# Designing a nanobody against KaiB

The target is the circadian clock protein KaiB from an Anaerolineae bacterium.

Target sequence: MSMNEPYRSETNYILRLFVAGDERNSYLAKINLKHICDNYLNGRHQLEVIDVLENVEAAVRNHVLVTPMLVLVAPRPEVTIIGNLSNTQRVLDALRLNG

Starting nanobody, numbered sequentially along the chain: QVQLVESGGGLVQAGGSLRLSCAASGRTSSLYDVGWFRQAQGKEREFVATIRLRSGKTYYTNSVKGRFTISRDDATNTVYLQMNSLKPEDTAIYYCAANNWRYTSPPTKEDDYNYWGQGTQVTVSS

A model of the two together, with the target as the first chain:
């Protein structure tokens, strides 16, 4: 790893994905989000995946009523996207990644 | 962006030992977990063991606890699976896997991982 890399411009996206175990839409959300991250964010993100079946307190604290649920924590404003994230353009629009 | 290469597979008699290696290259600083899965002939790929790179915490499937040990060498970006007391039912293709997402639950599912090696064969003869 080089300590002297030149300027690089990047927006750091902070994302949380709430899922429920092996539930089909949770599985699909992970797959679809991986595709989006690889093709449109390419390292400009920090993503946490929270399984609400393994961490009920996190679900309550974050007011998670439906899974899967994707939250854009930063940059503000916060955005919540419900569902399996199958419509790539809708997800990109919500995350403000139109390019 | 991350490449994983397994090595160390082979043929061994029951009761024997093997050590598998997984060498990671590319943007390895982005990784959170590295683990091992295996796939026996005619079966689905199953979780074996994983290590959280940040904390060093390890997780194992029940059938390998006490026999297999996962470890890492940060200097060489290599993760090892020491397999002792091998049984014929351990025969499988062993895959190294890594993820670049932080999972709050133990990352024991195949879809928790987005980088995969090509696999190395382990055959345990009776």
């Amino acid at each position: 790893m080089s300590m002297n890399e030149p300027y690089r411009s990047e927006t750091n996206y902070i994302l949380r994905l709430f899922v429920a175990g092996d539930e089909r839409n949770s599985y699909l959300a992970k797959i679809n989000l991986k595709h989006i991250c690889d093709n449109y964010l390419n390292g400009r993100h920090q993503l946490e995946v929270i399984d609400v079946l393994e961490n009920v307190e996190a679900a309550v604290r974050n007011h998670v009523l439906v899974t899967p649920m994707l939250v854009l924590v930063a940059p503000r404003p916060e955005v919540t996207i419900i569902g399996n994230l199958s419509n790539t353009q809708r997800v990109l629009d919500a995350l403000r990644l139109n390019g | 962006q991350v490449q994983l290469v397994e090595s160390g597979g082979g043929l061994v008699q029951a009761g024997g030992s093997l050590r598998l290696s997984c060498a990671a290259s590319g943007r390895t600083s982005s990784l959170y977990d590295v683990g091992w899965f295996r796939q026996a002939q005619g079966k689905e790929r199953e979780f074996v063991a994983t290590i959280r790179l940040r904390s060093g915490k390890t997780y194992y499937t029940n059938s390998v606890k006490g026999r297999f040990t996962i470890s890492r060498d940060d200097a060489t970006n290599t993760v090892y699976l020491q397999m002792n007391s091998l049984k014929p039912e351990d025969t499988a293709i062993y895959y190294c896997a890594a993820n670049n997402w932080r999972y709050t639950s133990p990352p024991t599912k195949e879809d928790d991982y987005n980088y995969w090696g090509q696999g190395t064969q382990v055959t345990v003869s009776s």

Every structure and effect on binding described here comes from computation, with no experimental measurement behind it.

## The target's strand and helix

The first variant is R102S, in the nanobody's CDR3 loop. R102 forms backbone hydrogen bonds with target strand residues L47 and V49, and a salt bridge with E48. Predicted binding is far weaker, so the starting sequence remains the working design. The model cannot place this variant reliably. Serine has the same backbone groups, which suggests that the arginine side chain is what is missed.

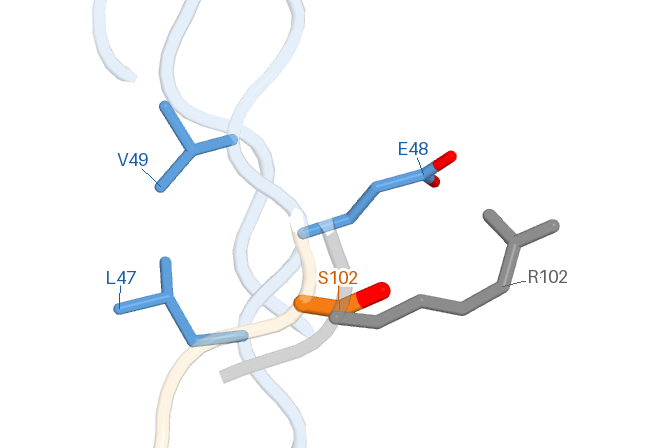
R102S beside target L47, E48 and V49, with the old side chain gray, the new one orange and target residues blue. Dashes in these pictures mark polar contacts in a single prediction; the discussion ignores those that don't recur across predictions.

D111E lengthens a binder residue that rests against Y27 and pairs with K30 on the target's helix. The variant is superior by the score and becomes the working design. E111 keeps the Y27 contact but loses the salt bridge, and binder K109 loses its own with target D51. Meanwhile, binder T104 gains contact with I50, and S105 a hydrogen bond to E54. The benefit may come from the loop settling differently.

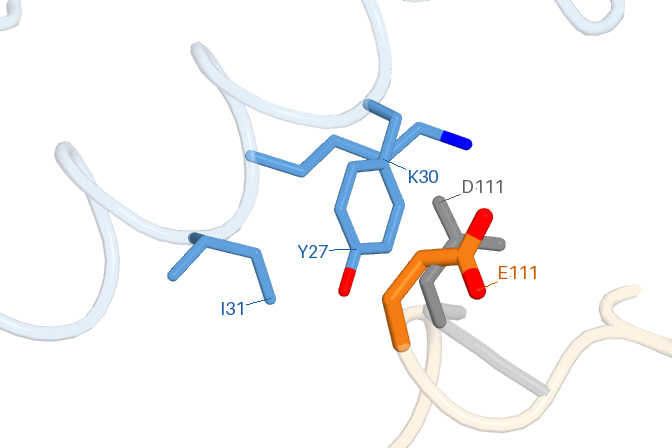
D111E with target Y27, K30 and I31.

## CDR1

S29E changes a binder serine that has no lasting contact with KaiB. Predicted binding is essentially unchanged, and the serine stays. The glutamate finds no steady partner either, which probably explains the indifference.

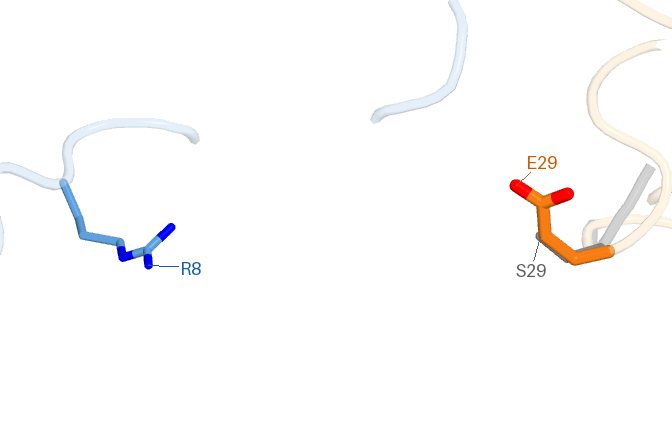
S29E with target R8.

## CDR3 along the strand and neighboring loops

S105A/K109F replaces two polar binder residues. S105 hydrogen-bonds to target E54, while K109 bonds to the G21 backbone, pairs with D22 and lies near the like-charged K30. The combination is predicted to impair binding and is dropped. A105 touches D51 and E54, and F109 lies against G21 and D22. Losing their polar bonds plausibly outweighs new ones from binder T104 to D51 and E111 to K30, though neither replacement can be blamed alone.

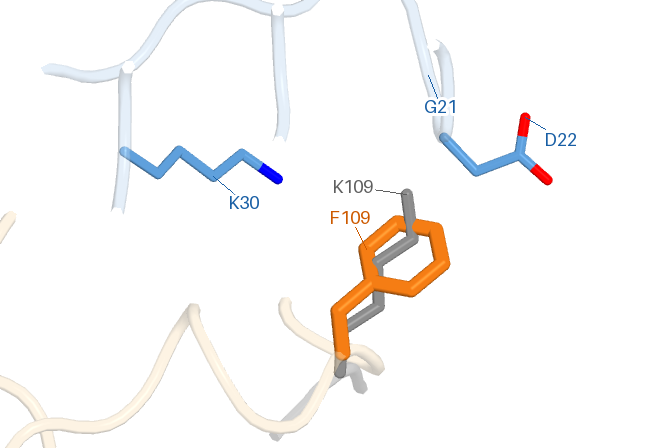
K109F with target G21, D22 and K30.

R102M puts a long, neutral side chain in place of the arginine paired with target E48. It is predicted to destabilize the complex severely, and R102 is kept. No dependable binding geometry emerges. With both serine and methionine faring badly, length alone seems insufficient, and positive charge is the likely requirement.

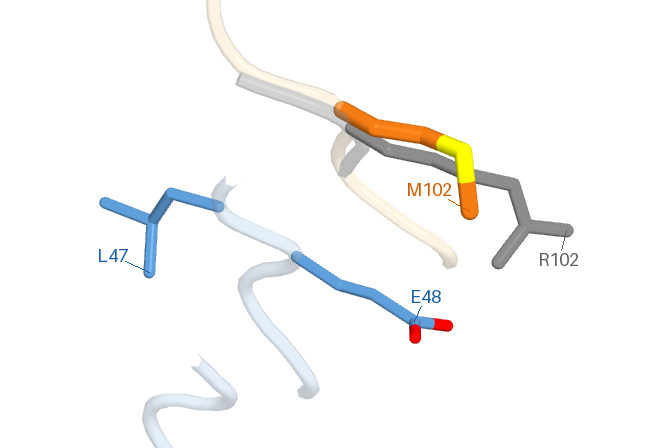
R102M with target L47 and E48.

S105Y swaps the serine bonded to target E54 for a large aromatic residue. The score rates the two about equally, so the working design stands. Tyrosine hydrogen-bonds to K30 and spreads across V49, I50, D51 and E54. The added contact may merely offset the lost bond to E54.

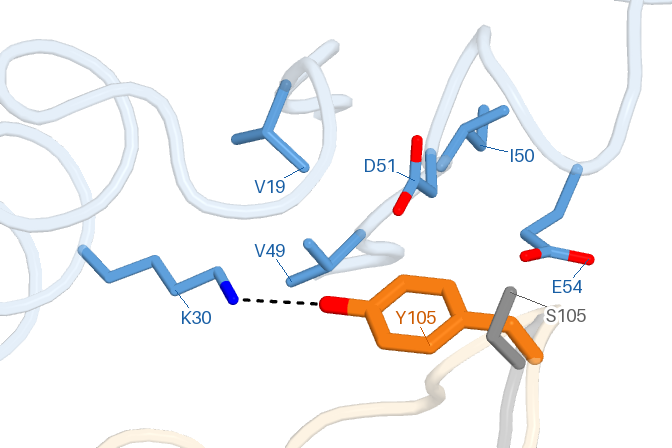
S105Y among target V19, K30, V49, I50, D51 and E54.

Y103F/S105P removes the hydroxyl from binder Y103, which touches target V49, and replaces the E54-bonded serine with proline. This variant is inferior by the score and is set aside. F103 still meets V49, and P105 touches E54 without bonding to it. Between them, T104 trades a hydrogen bond to V49 for bonds to E48 and D51. Proline may be reshaping the backbone, but the two effects cannot be separated.

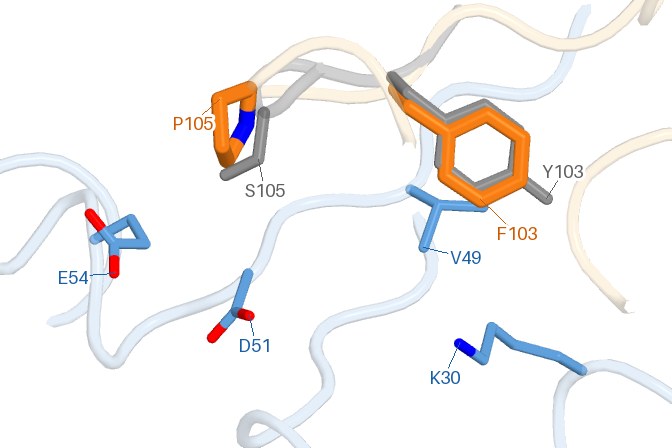
S105P and Y103F with target K30, V49, D51 and E54.

Y103L/E111L puts leucine at the binder positions touching target V49 and Y27, respectively. Predicted binding is much weaker, and neither replacement is retained. The variant has no well-defined position on KaiB. Losing the aromatic ring, the negative charge near K30, or both could be responsible.

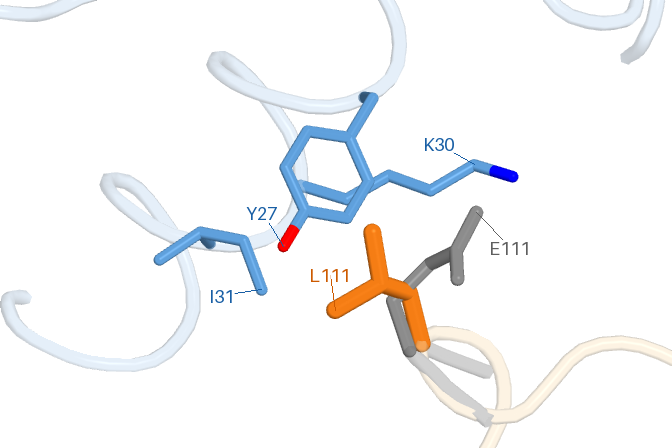
E111L, with the variant laid onto the earlier design's pose, beside target Y27, K30 and I31.

Next comes T104I/K109R. Binder T104 touches target E48 and I50 and hydrogen-bonds to the V49 backbone, while K109 engages G21 and D22. The pair is predicted to stabilize the complex, and both enter the working design. I104 keeps the backbone pairing with V49 and the contact with I50. R109 forms salt bridges with both D22 and D51, and binder E111 now pairs with K30. Isoleucine suits a hydrophobic neighbor, and arginine's broad charged tip can span two carboxylates, so either or both may contribute.

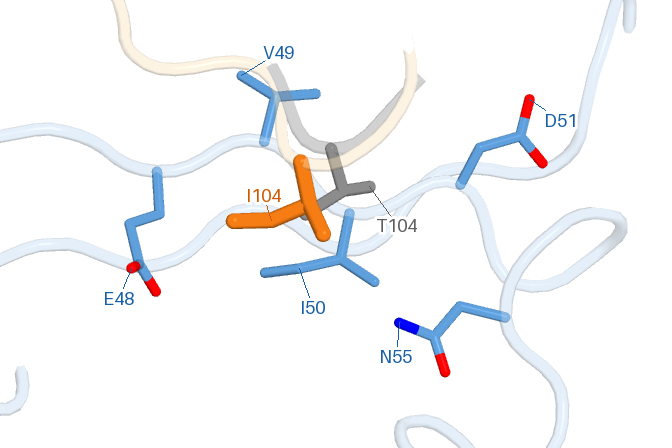
T104I with target E48, V49, I50, D51 and N55.

## The charged patch around K30

E111P replaces the binder glutamate that now lies against target Y27 and K30 and forms a salt bridge with the latter. By the score it is greatly inferior, so E111 stays. Proline still touches Y27, and the backbone here bonds to K34, but the K30 pairing is gone. Since glutamate was favored earlier even without that bridge, proline's rigidity may matter alongside the lost charge.

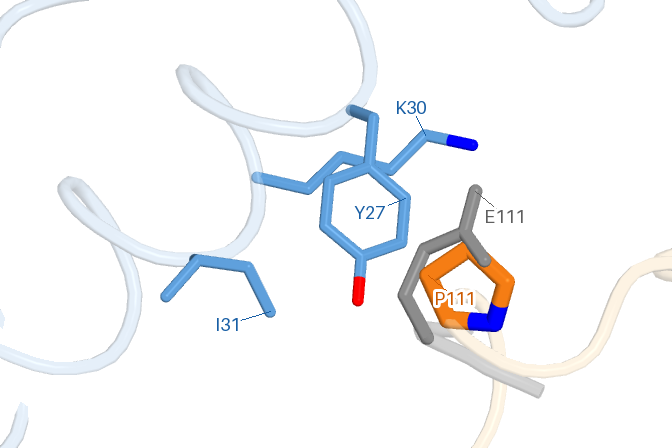
E111P with target Y27, K30 and I31.

R109D reverses the charge of the binder residue bridging target D22 and D51. The replacement is predicted to impair binding drastically and is discarded. The model gives no trustworthy arrangement of the complex. Aspartate would face two acidic groups, and repulsion from them probably overwhelms any attraction to nearby K30.

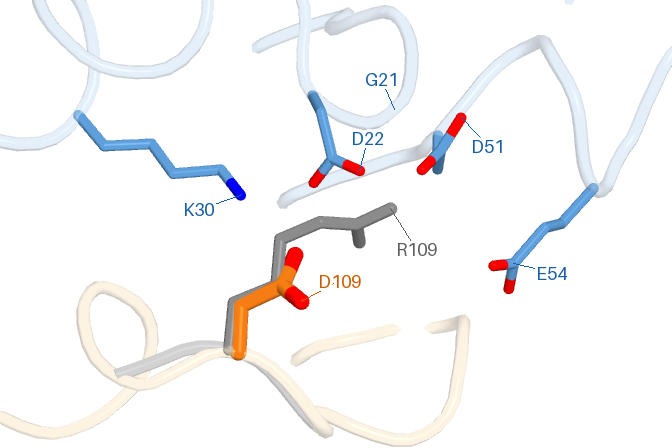
R109D, with the variant laid onto the earlier design's pose, among target G21, D22, K30, D51 and E54.

S105R puts a positive charge on the binder position that now simply touches target E54. Predicted binding is far weaker, and the working design is unchanged. A salt bridge might have been expected, but the docking becomes uncertain. Tyrosine was tolerated in an earlier design, so size alone is a poor explanation; repulsion from target K30 or binder R109 is one possibility.

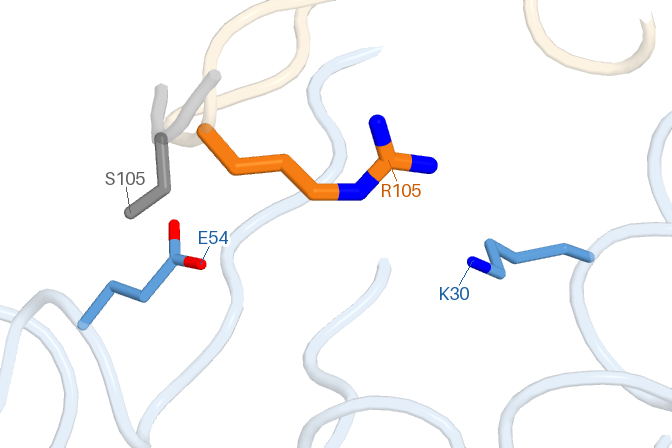
S105R with target K30 and E54.

D112E extends the binder's other acidic partner for target K30. It makes no appreciable difference to the score, and D112 remains. Glutamate forms the same salt bridge, suggesting that the flexible lysine can accommodate either length.

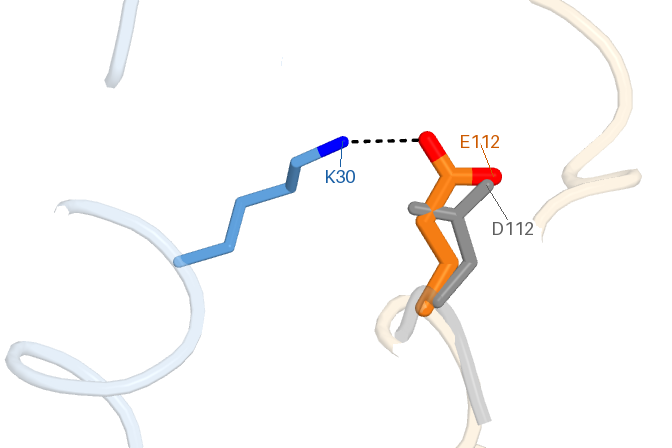
D112E with target K30.

S105N/D112S alters both the binder's contact with target E54 and that salt bridge to K30. The variant is predicted to destabilize the complex strongly and is not carried forward. Its placement is too uncertain to reveal contacts. Removing the charge at 112 is a plausible cause, but the asparagine could also be at fault.

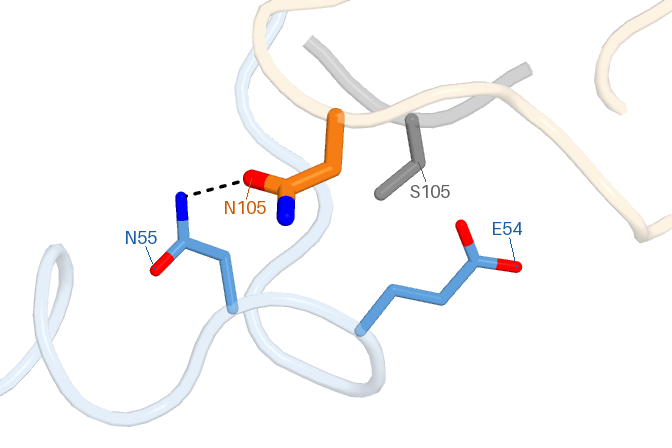
S105N with target E54 and N55.

## The strand and the groove beside it

R102H/I104F brings rings into two binder positions that pair with the target strand, where R102 engages E48 and I104 touches I50. It is far inferior by the score, so both existing residues stay. No convincing complex is modelled. Histidine is short and mostly neutral, which fits the earlier losses at 102, while the phenylalanine's own effect remains unknown.

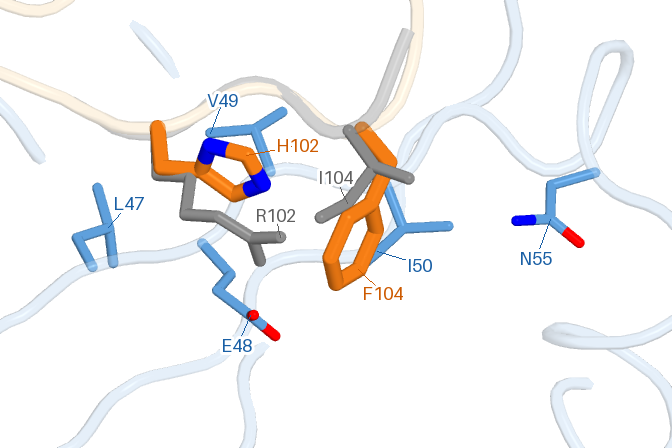
I104F and R102H, with the variant laid onto the earlier design's pose, beside target L47, E48, V49, I50 and N55.

W101E replaces the binder tryptophan that sits between L33 and K34 of the target helix and L47 and V49 of the strand. Predicted binding becomes much weaker, and W101 is retained. Of those partners, glutamate keeps only L47. It probably leaves a largely hydrophobic groove unfilled while bringing in a charge that is costly to bury.

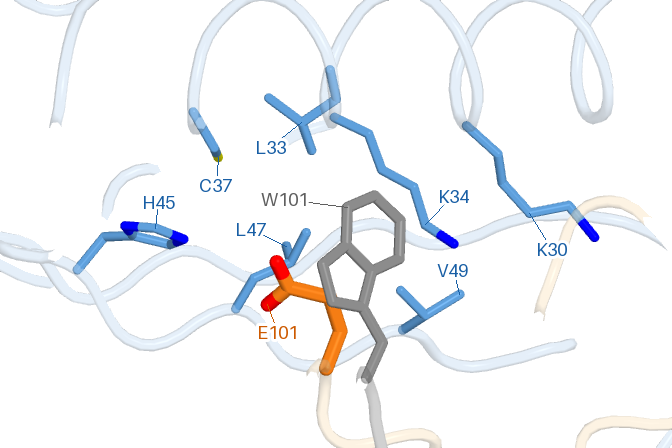
W101E among target K30, L33, K34, C37, H45, L47 and V49.

## The flanks of CDR3 and the E54 contact

N100I changes the binder residue just before that tryptophan, one with no persistent target contact. It is predicted to improve binding and joins the working design. Isoleucine makes no steady contact either, but W101 now reaches target C37 and hydrogen-bonds to H45, while binder N114 loses touch with K34. The effect appears indirect, perhaps through a loop shape that seats the tryptophan better.

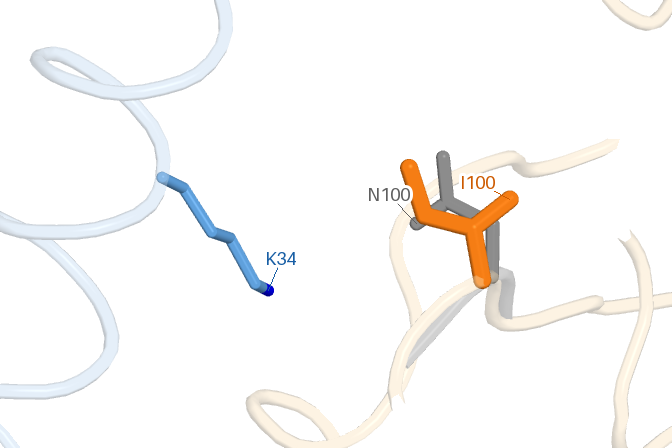
N100I with target K34.

Y113E replaces a binder tyrosine whose link to target K34 is a backbone hydrogen bond. The variant is markedly inferior by the score, so Y113 stays. The K34 bond survives, but W101 loses its bond to H45 and R102 fits less closely against E48. The tyrosine ring may support CDR3 from within the nanobody.

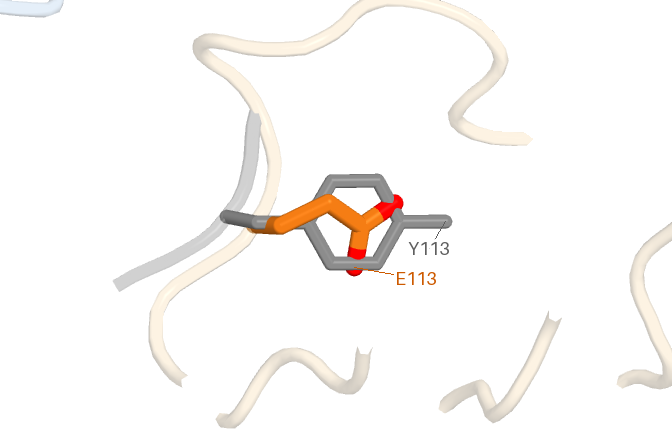
Y113E, with no target residue close enough to be drawn.

S105V puts a branched, nonpolar side chain on the binder position beside target E54. It is predicted to impair binding substantially and is rejected. Valine still touches E54, while binder E111 loses some contact with K30. These small shifts do not explain so large a drop.

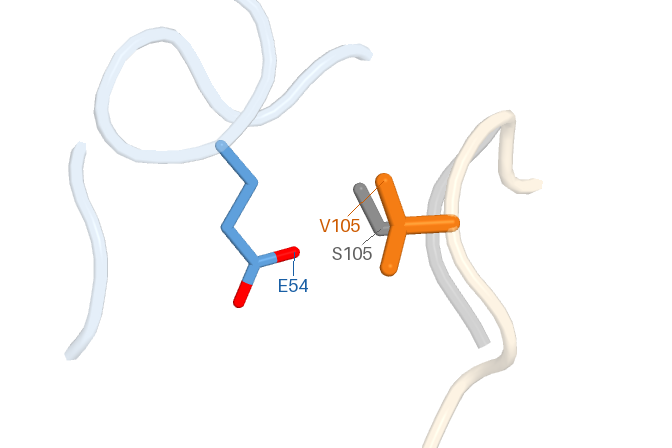
S105V with target E54.

## What KaiB wants from a binder

The best design overall carries N100I/T104I/K109R/D111E, and its predicted binding is far stronger than that of the starting nanobody, with a confidently modelled interface.

Final sequence: QVQLVESGGGLVQAGGSLRLSCAASGRTSSLYDVGWFRQAQGKEREFVATIRLRSGKTYYTNSVKGRFTISRDDATNTVYLQMNSLKPEDTAIYYCAANIWRYISPPTREEDYNYWGQGTQVTVSS

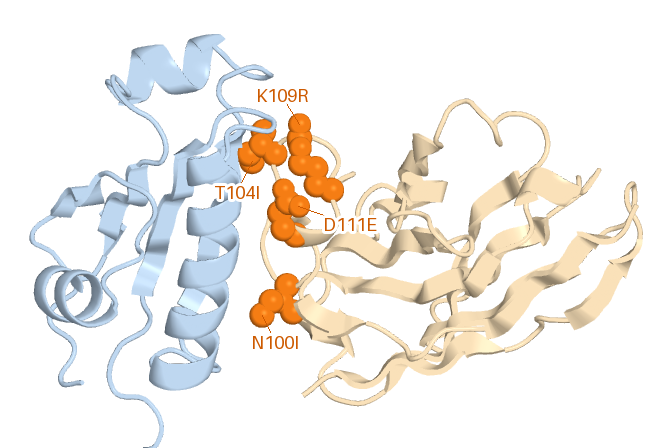
The whole final complex, with KaiB pale blue, the nanobody pale orange and side chains that differ from the start as orange spheres.

The predictions favor a CDR3 that pairs its backbone with the target strand at L47 and V49. Binder W101 supplies a large aromatic ring for the groove between strand and helix, and R102 a long, positive side chain for target E48. Y103 lies against V49, and isoleucine at 104, introduced together with R109, against I50.

They also favor matched charges: arginine at binder 109 for target D22 and D51, glutamate at 111 for Y27 and K30, and either acidic residue at 112 for K30. Isoleucine at 100 and tyrosine at 113 seem to help by shaping the loop. No replacement tried at 105 improves on serine, although tyrosine matches it in an earlier design.

The predictions argue against removing the charge at binder 102, placing acids at 101, 109 or 113, or using proline at 111 or arginine or valine at 105. Because apparently indirect effects can be large, each replacement should be judged by what happens across the whole loop.